Mutations at the interface between a minibinder and a hemerythrin family protein

A phenylalanine lies on the helical surface of a hemerythrin family protein from Eubacteriales, forming an aromatic strip with nearby tyrosines amid largely acidic neighbours. An 81-residue minibinder directed at this site was mutated, and each design was compared with the best so far, the incumbent. All structures and binding outcomes described here were predicted by computation rather than measured.

Target sequence: MPETPDPEPVQQAQPSRKASQVKTYEFTSELETGNELIDSEHKELIDAINNLLLACGEGKGRGEIRKTLEFLNDYIAYHFSDEEKLQRQYGYPDYENHKRYHEEYKRIVAGILNEFEQGGATVALVSKTNQAIAGWLLNHIKKEDVKVAAHIRSKCQD

Starting binder sequence: DEEPEHPYAYRFHRRSFRRLVRSMAADKPMALLVMERYAEFAQQQAEKNAEESPSYARFLRRKVRLAERAIRRYKRRKARQ

The two are predicted to dock like this:
Amino acid sequence: MPETPDPEPVQQAQPSRKASQVKTYEFTSELETGNELIDSEHKELIDAINNLLLACGEGKGRGEIRKTLEFLNDYIAYHFSDEEKLQRQYGYPDYENHKRYHEEYKRIVAGILNEFEQGGATVALVSKTNQAIAGWLLNHIKKEDVKVAAHIRSKCQD
Amino acid sequence: DEEPEHPYAYRFHRRSFRRLVRSMAADKPMALLVMERYAEFAQQQAEKNAEESPSYARFLRRKVRLAERAIRRYKRRKARQ
């Protein structure tokens, strides 16, 4: 279409498109599962993801970004362990597939950590982190974790 | 205190613990379970970091002690009801 980019008359000649392009995520109502443990841990995950993305976008030191990513990796594993424990406790029928999704996600996060070790927080790695970590997690919550919470709720109402 | 480049993790634990204490005081659903799970995570992190980051591990063990106190106080309050 005949749209030309608007030349921005900024105080600086050209904004570098650095920190202003960092997207962060909110824990919105469509992410609520209704289970307080699951929702509480999802809020913490989203905050950790946002902190990682902001640290990368603000150009924080390599050591700080590494520690933040390691913390996220640890908390993700812990969170999945809690969900899987609830699933086993309440006999969630699709436990094996849900656990497979969790294992895949942990591999993705570990792979991003490995790429970070090799090349640091490049623009490409930040984009992959946003897509793979944030995008996958939010979709998993919307599609899969709400079903787990609904199952647990059905077992408790009786 | 020297912090071995864990600035987010310290903020995470301070914020999370305060929020969970408030949830327990307000009797929010599952508040006890959420604090118990937090304490377990903090303990696992303390064990993982004991050799490489002893100051951070000591901080985490303090959070675990505080969480356990909050859990015991909550359970005693509920037992009187």

The first design carried K28V/F41A. In the starting binder, loop residue K28 grazed target E36, while F41 in helix 2 rested against target F71, Y75 and Y78. The design ranked far worse. It could not be placed reliably on the target, plausibly because alanine cannot cover the aromatic strip, although neither mutation was tested alone.

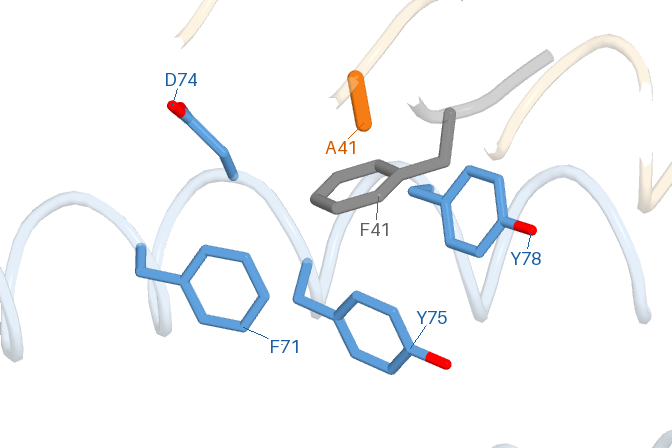
F41A is shown with the old side chain in gray, the new one in orange, and target F71, D74, Y75 and Y78 in blue. Only one of the repeated predictions is pictured each time, with dashes for its possible hydrogen bonds; the text follows the consensus of the predictions, so the two can differ.

R19H/M30N/V34W altered R19 in helix 1, which hydrogen-bonded to target S40 and formed a salt bridge with E44. It also replaced M30, against target N35 and E36, and V34, against target L37. The ranking was essentially unchanged. H19 and N30 made little contact, but W34 spread over target L37, D82 and L86, and binder E52 paired with target R66 and K67. Gains may have balanced losses, and the starting design remained the incumbent.

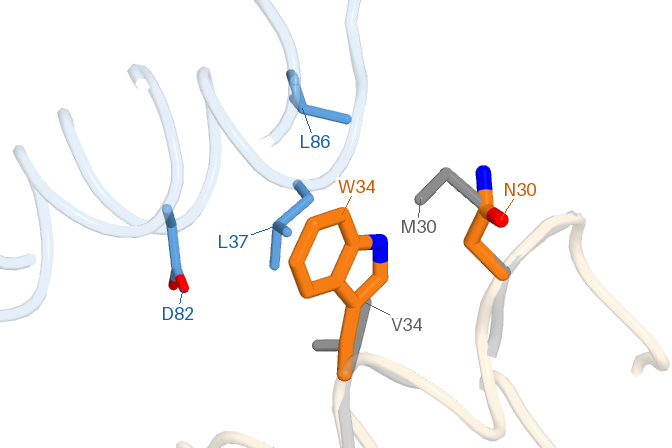
V34W and M30N appear with target L37, D82 and L86, the old binder overlaid on the new pose.

In Y8L/P29Y, the replaced helix 1 tyrosine had contacted target A48, N51 and F71 and hydrogen-bonded to D47 and the A48 backbone. Binder P29 had only brushed target E36. Binding was predicted to be much weaker. L8 lay against target N51 and T68, while Y29 stayed marginal. Leucine has neither ring nor hydroxyl, which probably left it unable to serve both the aromatic and the polar parts of this site.

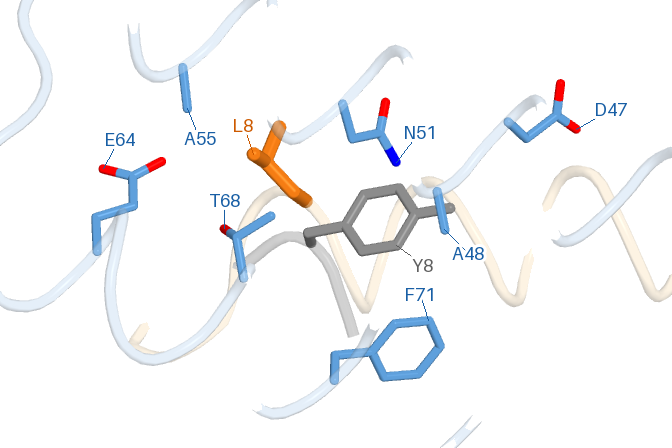
Y8L is shown among target D47, A48, N51, T68 and F71.

R19T/F41V replaced the arginine bonded to target S40 and E44 and the phenylalanine on the aromatic strip. This pair ranked far worse than the incumbent. T19 had no stable partner, and although V41 still reached the strip, the binder shifted and Y8 lost its hydrogen bonds. The shorter valine may have kept contact only at the expense of the fit along helix 1.

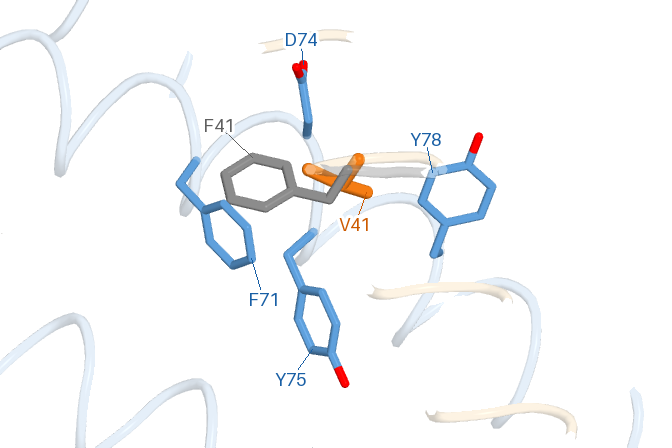
F41V appears with target F71, D74, Y75 and Y78, the old binder overlaid on the new pose.

Y8S/F12H/R19L ran along helix 1, changing Y8 at target D47, A48, N51 and F71, F12 at target E44, F71 and Y75, and R19 at target S40 and E44. The design was predicted to bind much more weakly. S8 hydrogen-bonded to target E64 and H12 to target E44 and D47, while L19 found no lasting contact. The new polar bonds apparently could not replace the lost aromatic packing and salt bridge.

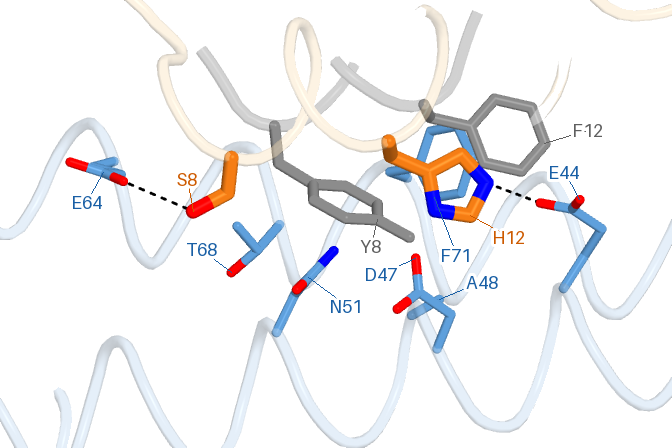
Y8S and F12H are drawn with target E44, D47, N51, E64 and F71.

R15I/P29Y exchanged the helix 1 arginine that formed salt bridges with target E44 and D47, along with the proline near target E36. A far worse ranking followed. I15 made no sustained contact, binder Y8 lost its bond to target D47, and Y29 met target C156. Removing a positive charge from between acidic residues is a likely cause, though P29Y may have contributed.

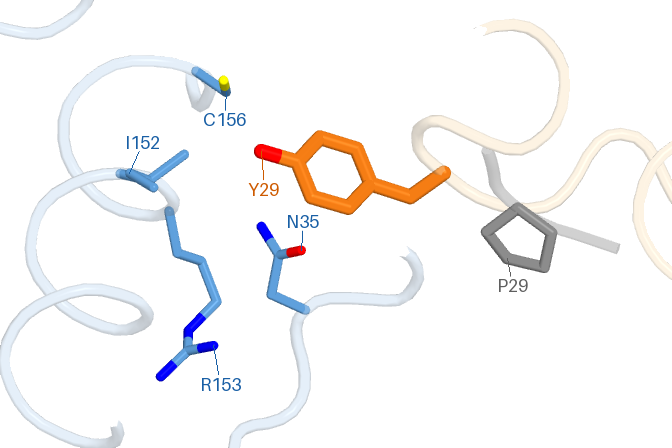
P29Y is shown with target N35, I152, R153 and C156.

F12R/L33W/Y38L changed F12, which lay on target E44, F71 and Y75, and in helix 2 both L33, against target L37, and Y38, at the fringe of target Y78. It ranked far worse. No dependable binding arrangement emerged, so lost aromatic packing at position 12 and crowding by tryptophan remain conjectures.

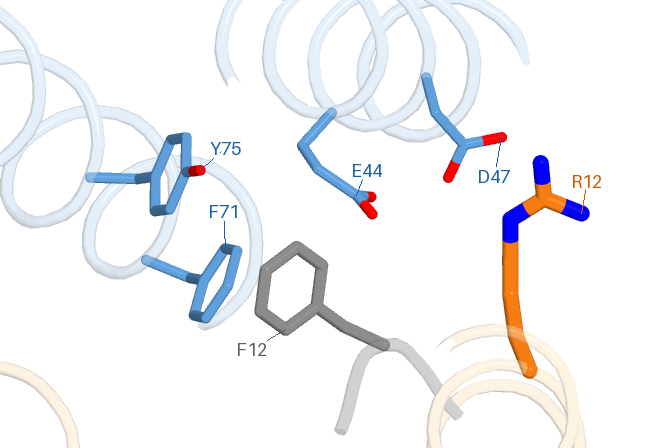
F12R is superimposed on the earlier pose beside target E44, D47, F71 and Y75.

R11I/R37M/F41S involved R11, which skimmed target N51, F41 on the aromatic strip, and R37 in helix 2. This last arginine contacted target L37, Y78 and the like-charged K85, with a backbone hydrogen bond to Y78 and a salt bridge to D82. Much weaker binding was predicted. The binder's placement was uncertain, but methionine cannot form a salt bridge and serine offers little nonpolar surface, so either could have mattered.

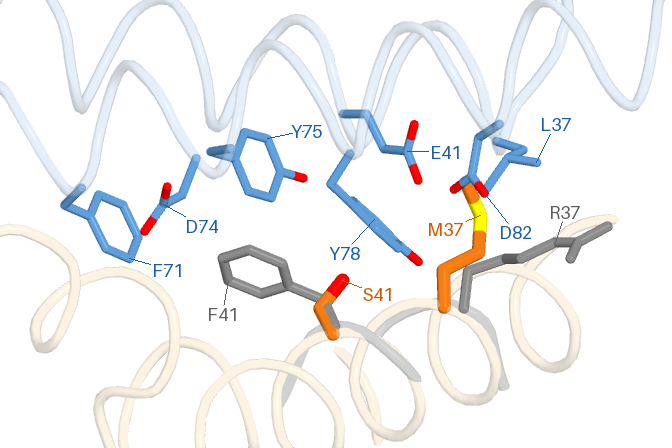
R37M and F41S are superimposed on the earlier pose with target L37, F71, Y75, Y78 and D82.

F12R/R19H revisited the ring on target E44, F71 and Y75 and the arginine at target S40 and E44. The combination ranked far worse. R12 formed salt bridges with target E44 and D47 but did not reach Y75, H19 was disengaged, and binder Y8 lost its hold on target D47 and A48. Since R19H had been tolerated in other company, F12R was the likelier cause, despite its complementary charge.

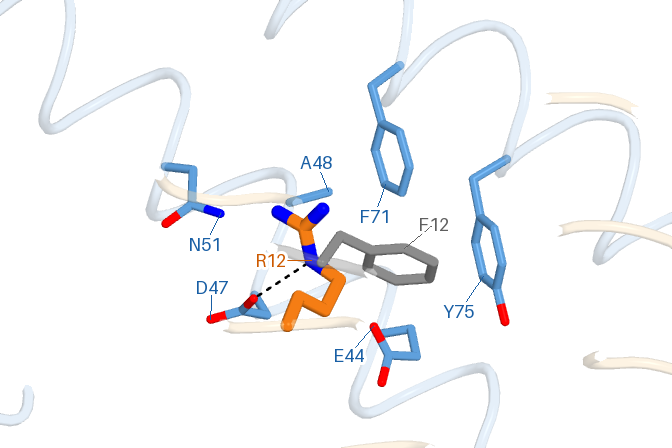
F12R is drawn among target E44, D47, A48, F71 and Y75.

F12E/F41N/Q44N replaced both phenylalanines facing the aromatic strip, as well as Q44, which lightly touched target Y78. The result was predicted to bind much more weakly. No credible complex was obtained. Polar side chains presumably suited the strip poorly, and E12 would have brought a negative charge close to target E44.

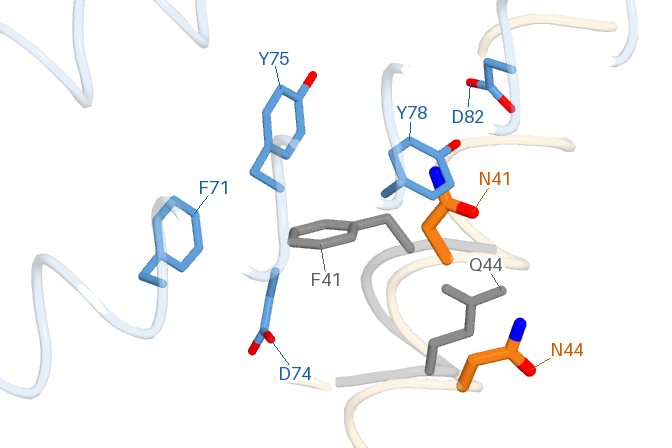
F41N and Q44N are superimposed on the earlier pose with target F71, D74, Y75, Y78 and D82.

R19N/M30I altered the arginine bonded to target S40 and E44 and the loop methionine against target N35 and E36. This design ranked worse. N19 had no persistent contact, and I30 settled on target E36 and L37, while binder L33 and R37 lost their packing against that leucine. The salt bridge at position 19 may have been missed here because too little compensated for it.

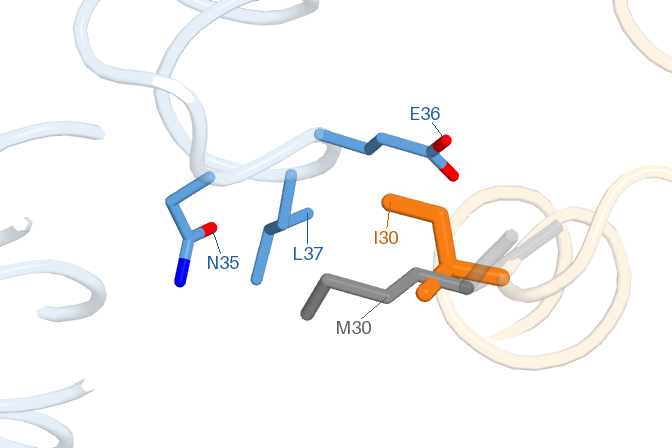
M30I is shown beside target N35, E36 and L37.

E5W/K28R/M30D was confined to the binder's loops, where E5 grazed target K67, K28 grazed target E36, and M30 rested on target N35 and E36. The design was predicted to bind more tightly and became the incumbent, carrying all three mutations forward. W5 lay against target E64 and R28 formed a salt bridge with target E36, which D30 scarcely touched. The added packing, the charge pairing or both may have outweighed the loss of methionine.

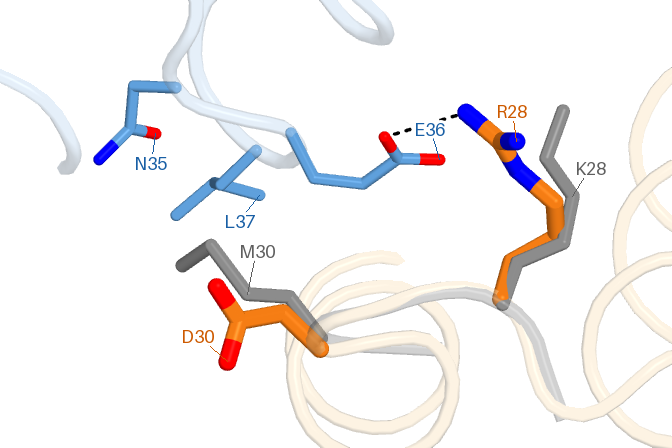
M30D and K28R appear with target N35, E36 and L37.

On this background, P4E/H6D replaced N-terminal loop residues that both leaned on target K67. It ranked far worse than the new incumbent. E4 hardly reached the lysine, D6 hydrogen-bonded to target N51 and T68, and binder W5 and P7 lost contact with target E64. The loop's shape may have mattered more than charge pairing with the lysine, and target E64 may have repelled the new acids.

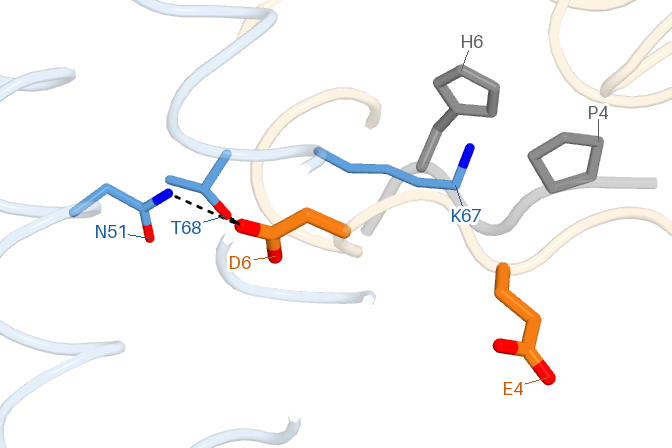
H6D and P4E are drawn with target N51, K67 and T68.

V34I/E40D made conservative changes in helix 2, where V34 contacted target E36 and L37 and E40 formed a salt bridge with target K85. The design ranked better, and both mutations passed into the incumbent. I34 kept the valine's contacts and added target S40, binder P29 closed onto target E36, and D40 gave up the salt bridge and merely brushed target Y78. Fuller packing by isoleucine is a reasonable explanation, although its effect was not isolated.

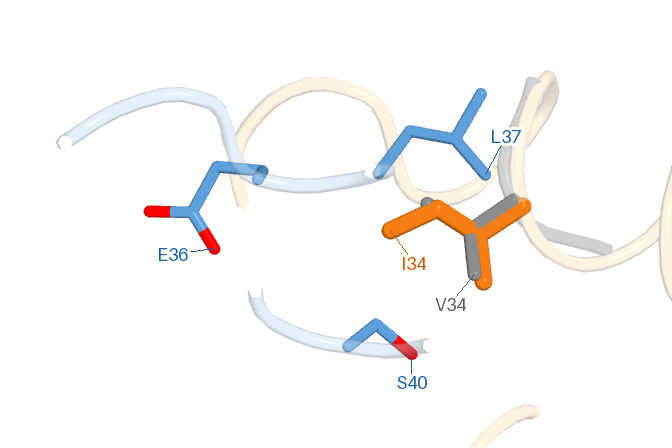
V34I is shown with target E36, L37 and S40.

P7F/R28A/F41A changed P7, which rested on target E64, R28, by now only in glancing contact with target E36, and F41 on the aromatic strip. Predicted binding was much weaker. The binder had no well-defined position, as with the earlier design containing F41A, which suggests that losing this ring was the shared cause.

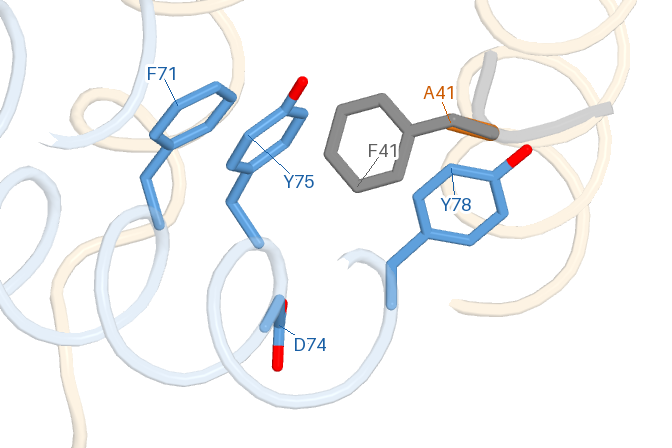
F41A is superimposed on the earlier pose beside target F71, D74, Y75 and Y78.

A9N/R11Y/R15T altered helix 1, where A9 touched target F71, R11 skimmed target N51, and R15 bridged target E44 and D47. The design ranked worse. In a shifted pose, N9 still met target F71 and Y11 lay on target E44, F71 and Y75, but T15 was unengaged and binder Y8 lost its bond to target D47. The new ring may have only partly offset the lost salt bridges.

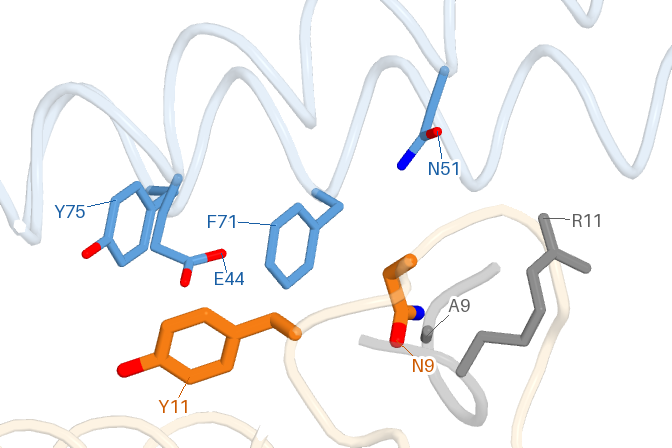
R11Y and A9N appear with target E44, N51, F71 and Y75, the old binder overlaid on the new pose.

The best design overall was therefore E5W/K28R/M30D/V34I/E40D. It ranked far better than the starting binder, and its interface was predicted with confidence.

Final binder sequence: DEEPWHPYAYRFHRRSFRRLVRSMAADRPDALLIMERYADFAQQQAEKNAEESPSYARFLRRKVRLAERAIRRYKRRKARQ

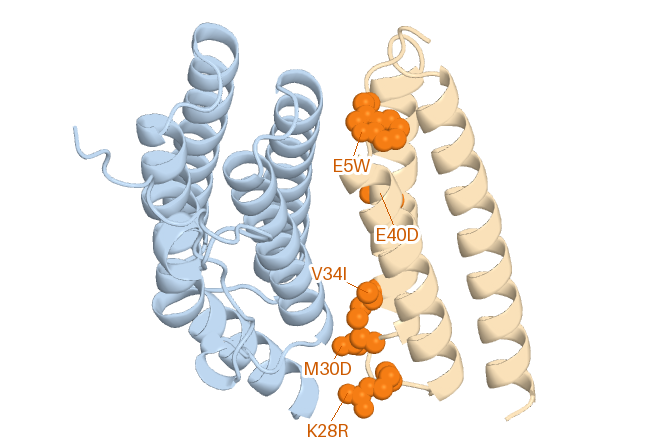
The whole final complex is shown with the target in pale blue, the binder in pale orange, and side chains that differ from the start as orange spheres.

Against this target, the predictions favored an aromatic core: phenylalanines at binder positions 12 and 41 over the strip of target F71, Y75 and Y78, and a tyrosine at position 8 that both packs and hydrogen-bonds. Around it they favored positive charge facing acids, particularly binder R15 at target E44 and D47. Binder R37 at target D82 and R19 at target E44 were also retained, though R19 was replaceable in one combination. Because mutations always came in groups, these assignments are inferences.

At the edges, the favored designs combined tryptophan at position 5 against target E64, arginine at 28 near target E36, and isoleucine at 34 against target E36, L37 and S40. The predictions argued against small, aliphatic or polar replacements for the core rings, even those making new hydrogen bonds or salt bridges, and against an uncharged residue at position 15 or acids placed together at positions 4 and 6.